The target was a GIY-YIG nuclease family protein from Gemmatimonadota.

Target sequence: MNKRELVRAYKESARPMGIFRVHNTANGRSLVGRSVDLPSILNRMRTQLKFGGHPNRELQREWNALGPDVFAFEVLDTLTPPDDSPGYDPADDLRTLEAMWMERLEPFDERGYHKRPASP

Starting nanobody, numbered sequentially like the target: QVQLVESVGGLVQPGDSLRLSCAASGPNFNSYALAWFRQVPGKEREFVSHIFSDGDANYADSVEGRFTISRDSAKRTVYLQMNTLAPEDTAAYYCAAIYFSGEFSPSDNPEISWGQGTLVTVSS

This is the structural model for those sequences.
């Protein structure tokens, strides 16, 4: 199967949801997020960074300065809908899963691209 | 494989507005970043704008505030509204669908499906 056939088959496959990371392997900094469509959000992040439109300005700045080869686009975790749940809304479960990864990675300041949240 | 067909461009006066549309066909329309690029003969094709399935959009500095990208998922169409056109906006405009490979590869070479291009001329 040639590259075009492989890309088409991938684009037609199931769309897992979960938690992703953009990881600057040169300095260890991370941007973490959640998505109901992980292939789409990772494509979005790469498109934004490639063409200079990423909303996280510090990430975009470091991308421009260091080049794309030091960055990794990763799926950290996936969320599988419960069986027999036709009205399932993943939003709360994704927020909970994202919070667990934010706590684990603490991607703030020198560790990442997120702003530290205001104190509860 | 996505295929893209742009509307007919045009000849306009400085300060005029023009709207381009681009019909997309093919599977997984919502998985792509949809974009507009433009090219002046003899120069490299330059990014104008992109939009994602949720409507989030970004623009090159040279067009921000004057151009608006939008999409209609039901019609599988992306639009570029170009306001306050100036002679430097004269170019062939290309609709594009942008996709980085699906194994989350670190490759920085996206697969891009291009439209045929349409000429917009802003007279001086």
């Amino acid at each position: 199967m040639n590259k075009r056939e492989l890309v088409r088959a991938y684009k037609e496959s199931a769309r897992p949801m979960g938690i992703f990371r953009v990881h600057n392997t040169a300095n260890g900094r991370s941007l973490v997020g959640r998505s109901v469509d992980l292939p789409s959000i990772l494509n979005r992040m790469r498109t934004q960074l490639k063409f200079g439109g990423h909303p996280n300005r510090e990430l975009q700045r470091e991308w421009n300065a260091l080049g794309p080869d030091v960055f990794a686009f990763e799926v950290l975790d996936t969320l599988t809908p419960p069986d027999d749940s036709p009205g399932y809304d993943p939003a709360d479960d994704l927020r909970t899963l994202e919070a667990m990864w934010m706590e684990r990675l603490e991607p703030f300041d020198e560790r990442g691209y997120h702003k530290r949240p205001a104190s509860p | 494989q996505v295929q893209l067909v742009e509307s007919v461009g045009g000849l306009v006066q400085p300060g005029d507005s023009l709207r381009l549309s681009c019909a997309a066909s093919g599977p997984n329309f919502n998985s792509y970043a949809l974009a507009w690029f433009r090219q002046v003969p003899g120069k490299e094709r330059e990014f104008v704008s992109h939009i994602f399935s949720d409507g989030d959009a970004n623009y090159a500095d040279s067009v921000e505030g004057r151009f608006t990208i939008s999409r209609d998922s039901a019609k599988r169409t992306v639009y570029l509204q170009m306001n306050t056109l100036a002679p430097e906006d004269t170019a062939a405009y290309y609709c594009a669908a942008i996709y980085f490979s699906g194994e989350f590869s670190p490759s920085d070479n996206p697969e891009i499906s291009w439209g045929q291009g349409t000429l917009v001329t802003v007279s001086s």

All structures and outcomes here were computed predictions of the interface, not measurements.

Round 1 tried P27R+A33I in CDR1. This variant was predicted to be a much stronger binder than the starting design, which had no reliable docked position. I33 rested against target N43 and T47, while R27 made no lasting contact. The added hydrophobic surface may have helped seat the nanobody, but neither change was tested alone. The pair became the current lead.

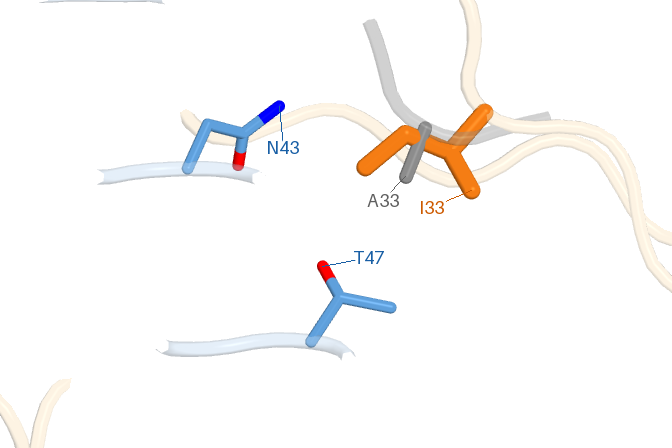
A33I with target N43 and T47; close-ups show old side chains in gray, new ones in orange and target residues in blue. Here and below, any dashes link polar atoms that lie close in one sampled model; a bond that most other predictions lack is treated as absent in the text.

Round 2 tried F52S+S107R. Affinity was estimated to be far below the current lead's, and the model could no longer place the nanobody reliably. In CDR2, F52 had lain against target R44 and Q48, a surface that serine was probably too small to cover. In CDR3, S107 had touched target P68, where a long, charged arginine may have fitted poorly.

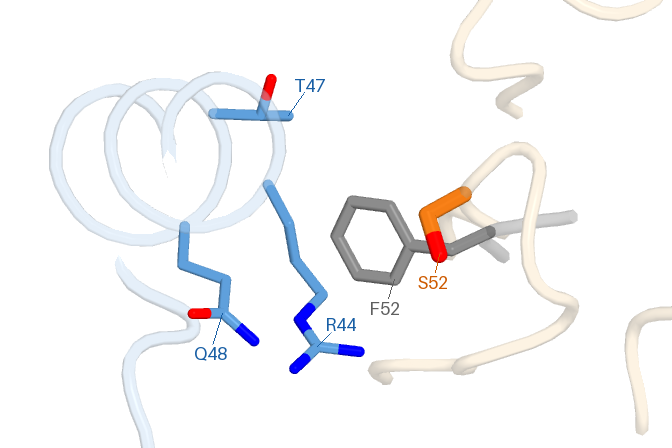
F52S with target R44, T47 and Q48.

Round 3 tried I33L+F104G. In the modelled complex, it bound far less favorably than the current lead, with no dependable pose. F104 of CDR3 had nestled among target L6, V7, Y10, P39 and L42, and glycine left no side chain for that largely hydrophobic patch. This seemed the likelier cause, though leucine also changed the shape that had met target N43 and T47.

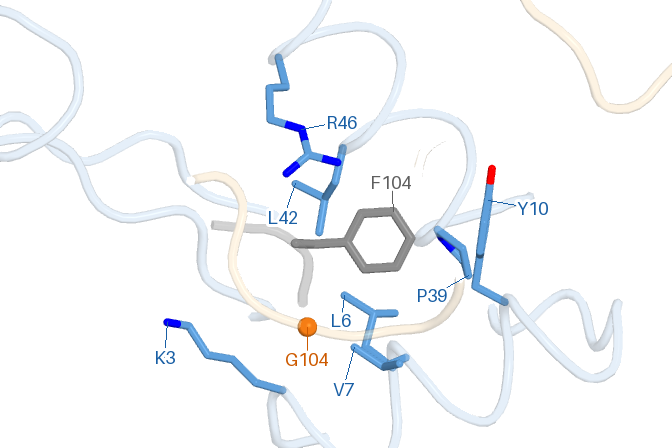
F104G, overlaid on the earlier pose, with target L6, V7, Y10, P39 and L42.

Round 4 tried I33W+P106I. It was predicted to destabilize the complex greatly relative to the current lead, leaving the docking uncertain. Tryptophan may have been too bulky where I33 had met target N43 and T47. P106 had contacted target W63, P68, F71, A72 and F73, and its rigid ring may also have shaped CDR3.

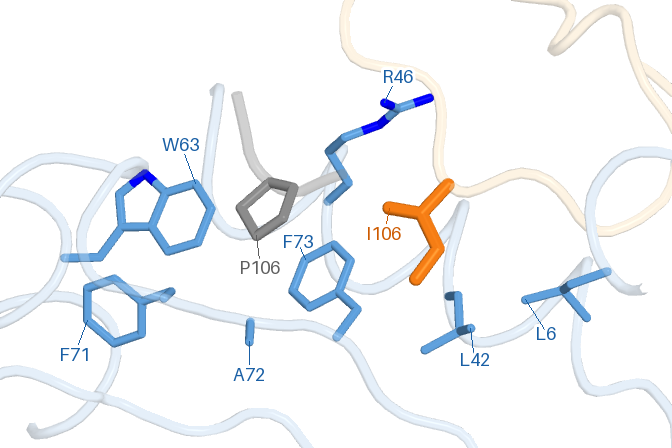
P106I, overlaid on the earlier pose, with target W63, F71, A72 and F73.

Round 5 tried Y59Q+G102T. The prediction classed it as strongly affinity-reducing against the current lead, and no clear binding mode emerged. Y59 in CDR2 had made no steady contact and G102 in CDR3 had only grazed target V7, so contacts explained little. The loop may have needed glycine's flexibility.

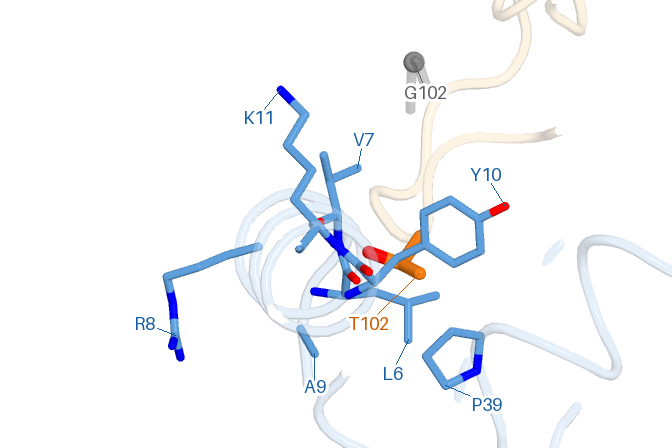
G102T, overlaid on the earlier pose, with target V7, Y10 and P39.

Round 6 tried I98L+D108S in CDR3. Its modelled binding underperformed the current lead. Position 98 stayed against target F51, and position 108 still only brushed target R46. Binder N58 lost a hydrogen bond to the target G53 backbone, and serine removed a negative charge near an arginine, but the cause remained unclear.

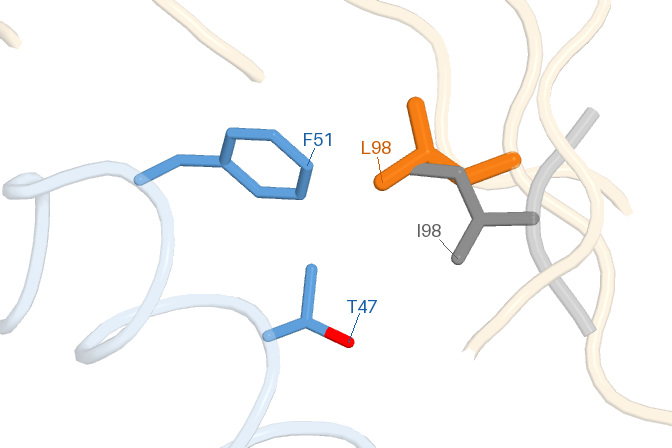
I98L with target T47 and F51.

Round 7 tried D56E+P110E. This variant was expected to be a stronger binder than the current lead. In CDR2, the longer E56 kept the salt bridge to target R44 and added a hydrogen bond to Q48. In CDR3, E110 retained proline's contact with target K50 and added a salt bridge, suggesting that acids suited this basic helix.

The pose also shifted. Binder F104 gained target R46 and F73, P106 left target W63 and F71, and a backbone hydrogen bond to R46 passed from binder E103 to P106. Both changes were carried forward.

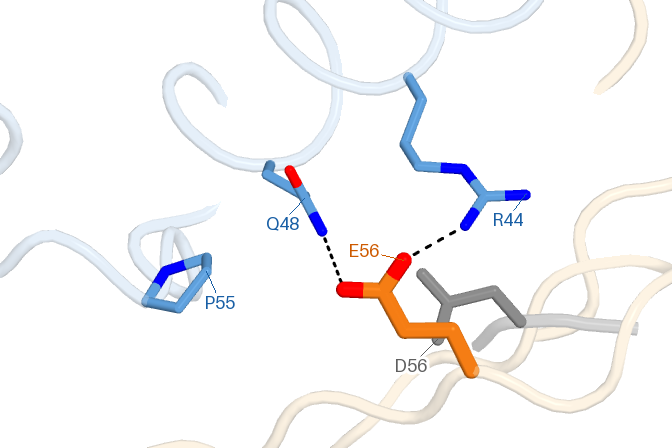
D56E with target R44, Q48 and P55.

Round 8 tried F52I+F100Y. Affinity was estimated to be lower than the current lead's. I52 kept target R44 but lost Q48, while Y100 in CDR3 stayed on target N43 and added a hydrogen bond to T47. Binder H50 gained a hydrogen bond to Q48, and binder F47 reached target G53. However, binder I33 and H50 left target T47, and D54 lost its salt bridge to R44. The losses apparently outweighed the gains.

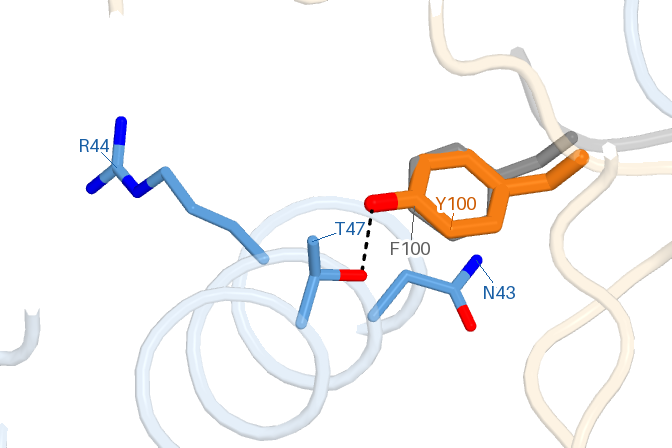
F100Y with target N43, R44 and T47, the old binder overlaid on the new pose.

Round 9 tried I33A+I98L. It was computed to bind far more favorably than the current lead. The restored A33 touched target F51, whereas I33 had touched T47, and L98 extended from F51 to T47 and K50. Binder A35 also reached F51, and framework F47 met target G52 and G53. These gains came despite binder H50 leaving T47, and E56 and N58 losing hydrogen bonds to target Q48.

The smaller residue at 33 may have let target F51 settle deeper beside L98. Since I98L had been part of a predicted loss in round 6, its effect may have depended on its neighbors. The pair became the current lead.

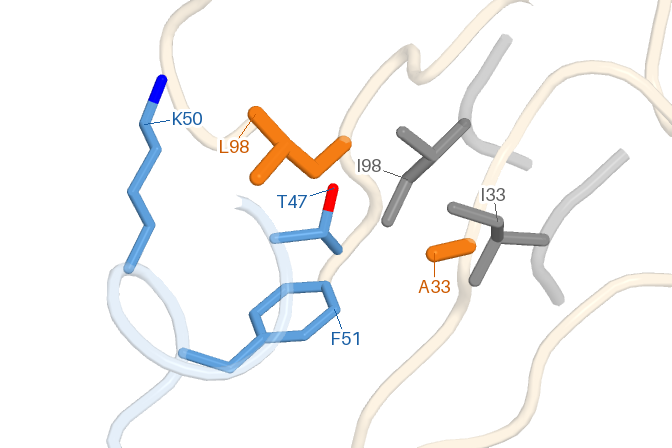
I33A+I98L with target T47, K50 and F51.

Round 10 tried F104I+D108S. It was predicted to destabilize the complex relative to the current lead. F104 had spanned target P39, L42, N43, R46 and F73, but isoleucine reached only L42. D108 had by now formed salt bridges with target R46 and K50, which neutral serine merely skimmed. Binder H50 also lost target G53. Either the missing ring or the missing charge could have been responsible.

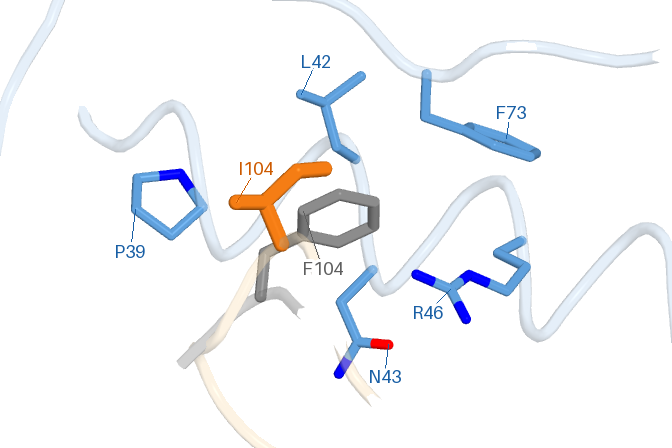
F104I with target P39, L42, N43, R46 and F73.

Round 11 tried H50Q+E110I. The computed classification was strongly affinity-reducing against the current lead, with no trustworthy pose. The H50 ring in CDR2 had fitted against target Q48, F51 and G53, which flexible glutamine may not have matched. E110 had hydrogen-bonded to target K50 through its backbone. Isoleucine could in principle do the same, but it removed a negative charge near that lysine.

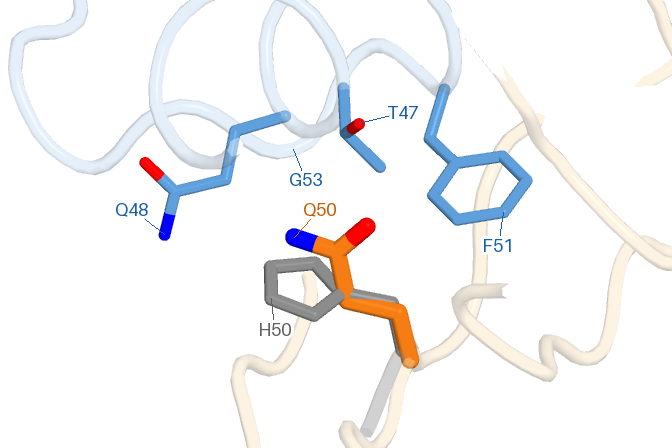
H50Q, overlaid on the earlier pose, with target T47, Q48, F51 and G53.

Round 12 tried S101L+F104L. Its predicted binding fell far short of the current lead's. L101 touched target Y10 in place of serine's backbone hydrogen bond to N43, and L104 kept only target P39. Binder Y99 reached target K3, but G102 and E103 lost their links to target R15, and D108 lost its salt bridge to K50. The CDR3 loop appeared to have been displaced.

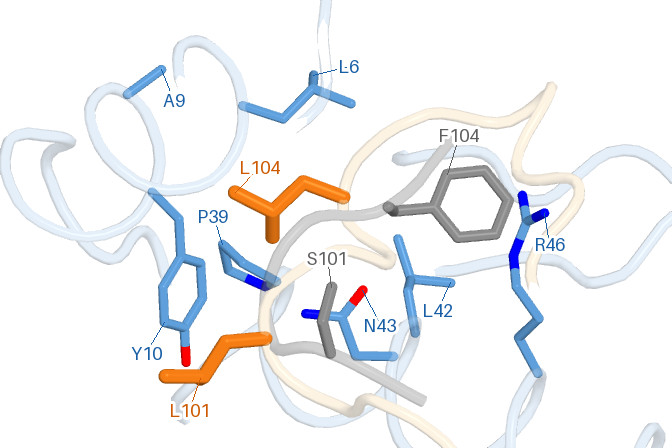
S101L+F104L with target Y10, P39, L42, N43 and R46.

Round 13 tried E103F+F104L. This variant was predicted to be a much weaker binder than the current lead. F103 lay against target L6, V7, Y10 and P39, giving up glutamate's salt bridge to R15 and backbone hydrogen bond to N43. L104 kept phenylalanine's contacts except target P39. The G102 bond to target R15 and the D108 bridge to K50 also disappeared, so extra hydrophobic contact evidently did not make up for the polar losses.

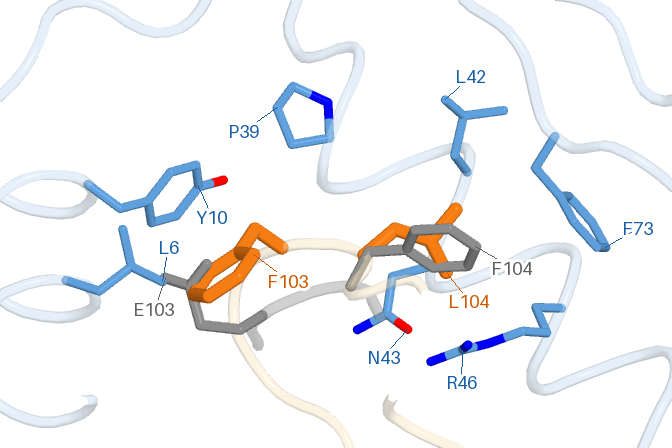
E103F+F104L with target L6, Y10, P39, L42, N43, R46 and F73.

Round 14 tried A96Y+F104L. Affinity was estimated to be far below the current lead's, and the binding position became uncertain. A96, at the base of CDR3, had lightly touched target F51, so tyrosine may have crowded that site. Leucine again removed the ring that had spanned target P39, L42, N43, R46 and F73.

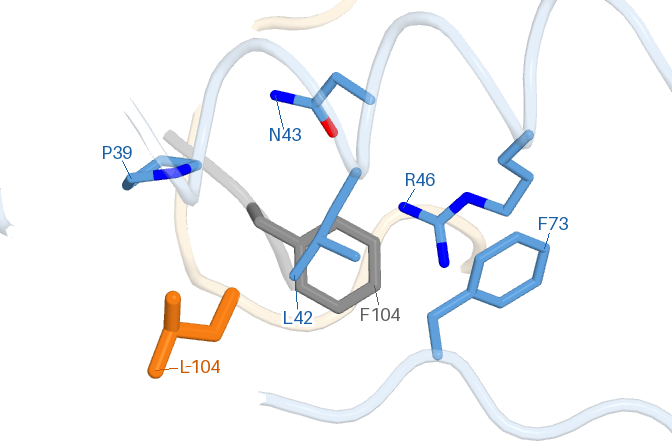
F104L, overlaid on the earlier pose, with target P39, L42, N43, R46 and F73.

Round 15 tried L98A+D108P. It was predicted to bind less favorably than the current lead. The shorter A98 kept target F51 but no longer reached T47 or K50. P108 still touched target R46 but, lacking a charge, lost the salt bridges to R46 and K50. Both losses plausibly contributed.

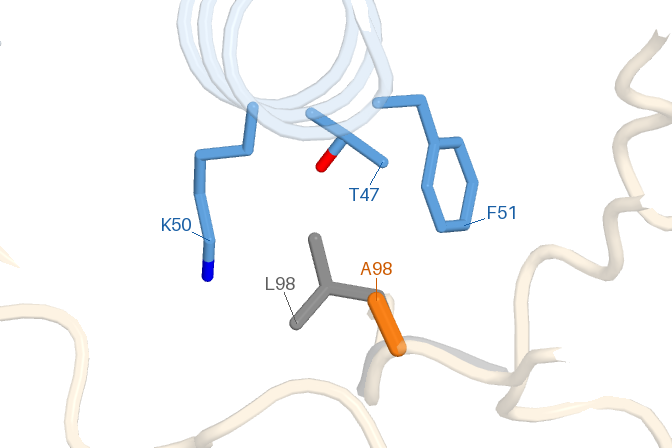
L98A with target T47, K50 and F51.

The best design overall came from round 9 and carried P27R+D56E+I98L+P110E relative to the start. It had a confidently modelled interface and was predicted to bind far better than the starting nanobody.

Final sequence: QVQLVESVGGLVQPGDSLRLSCAASGRNFNSYALAWFRQVPGKEREFVSHIFSDGEANYADSVEGRFTISRDSAKRTVYLQMNTLAPEDTAAYYCAALYFSGEFSPSDNEEISWGQGTLVTVSS

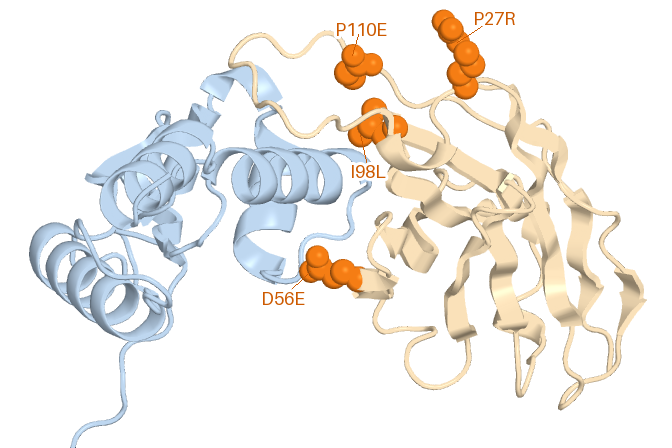
The final complex, with the target in pale blue, the binder in pale orange and side chains differing from the start as orange spheres.

For this target, the predictions favored a roomy, largely hydrophobic cradle around target F51, formed by binder A33, A35, F37, F47, H50, L98 and I112. They also favored phenylalanine at binder 104, spanning target P39, L42, N43, R46 and F73, and at 52, against target R44, T47 and Q48. Around these, acidic side chains met the target's positive charges: binder D54 and E56 paired with R44, D61 with R57, E103 with R15, and D108 with R46 and K50. The CDR3 backbone added hydrogen bonds to target R15, N43, R46 and K50.

Because changes came in pairs, single positions could be judged only by inference. With that limit, the predictions favored keeping binder G102 and P106 and small residues at 33, 96 and 101. They argued against replacing the rings at 50, 52 and 104, shortening L98, or removing the acids at 103, 108 and 110.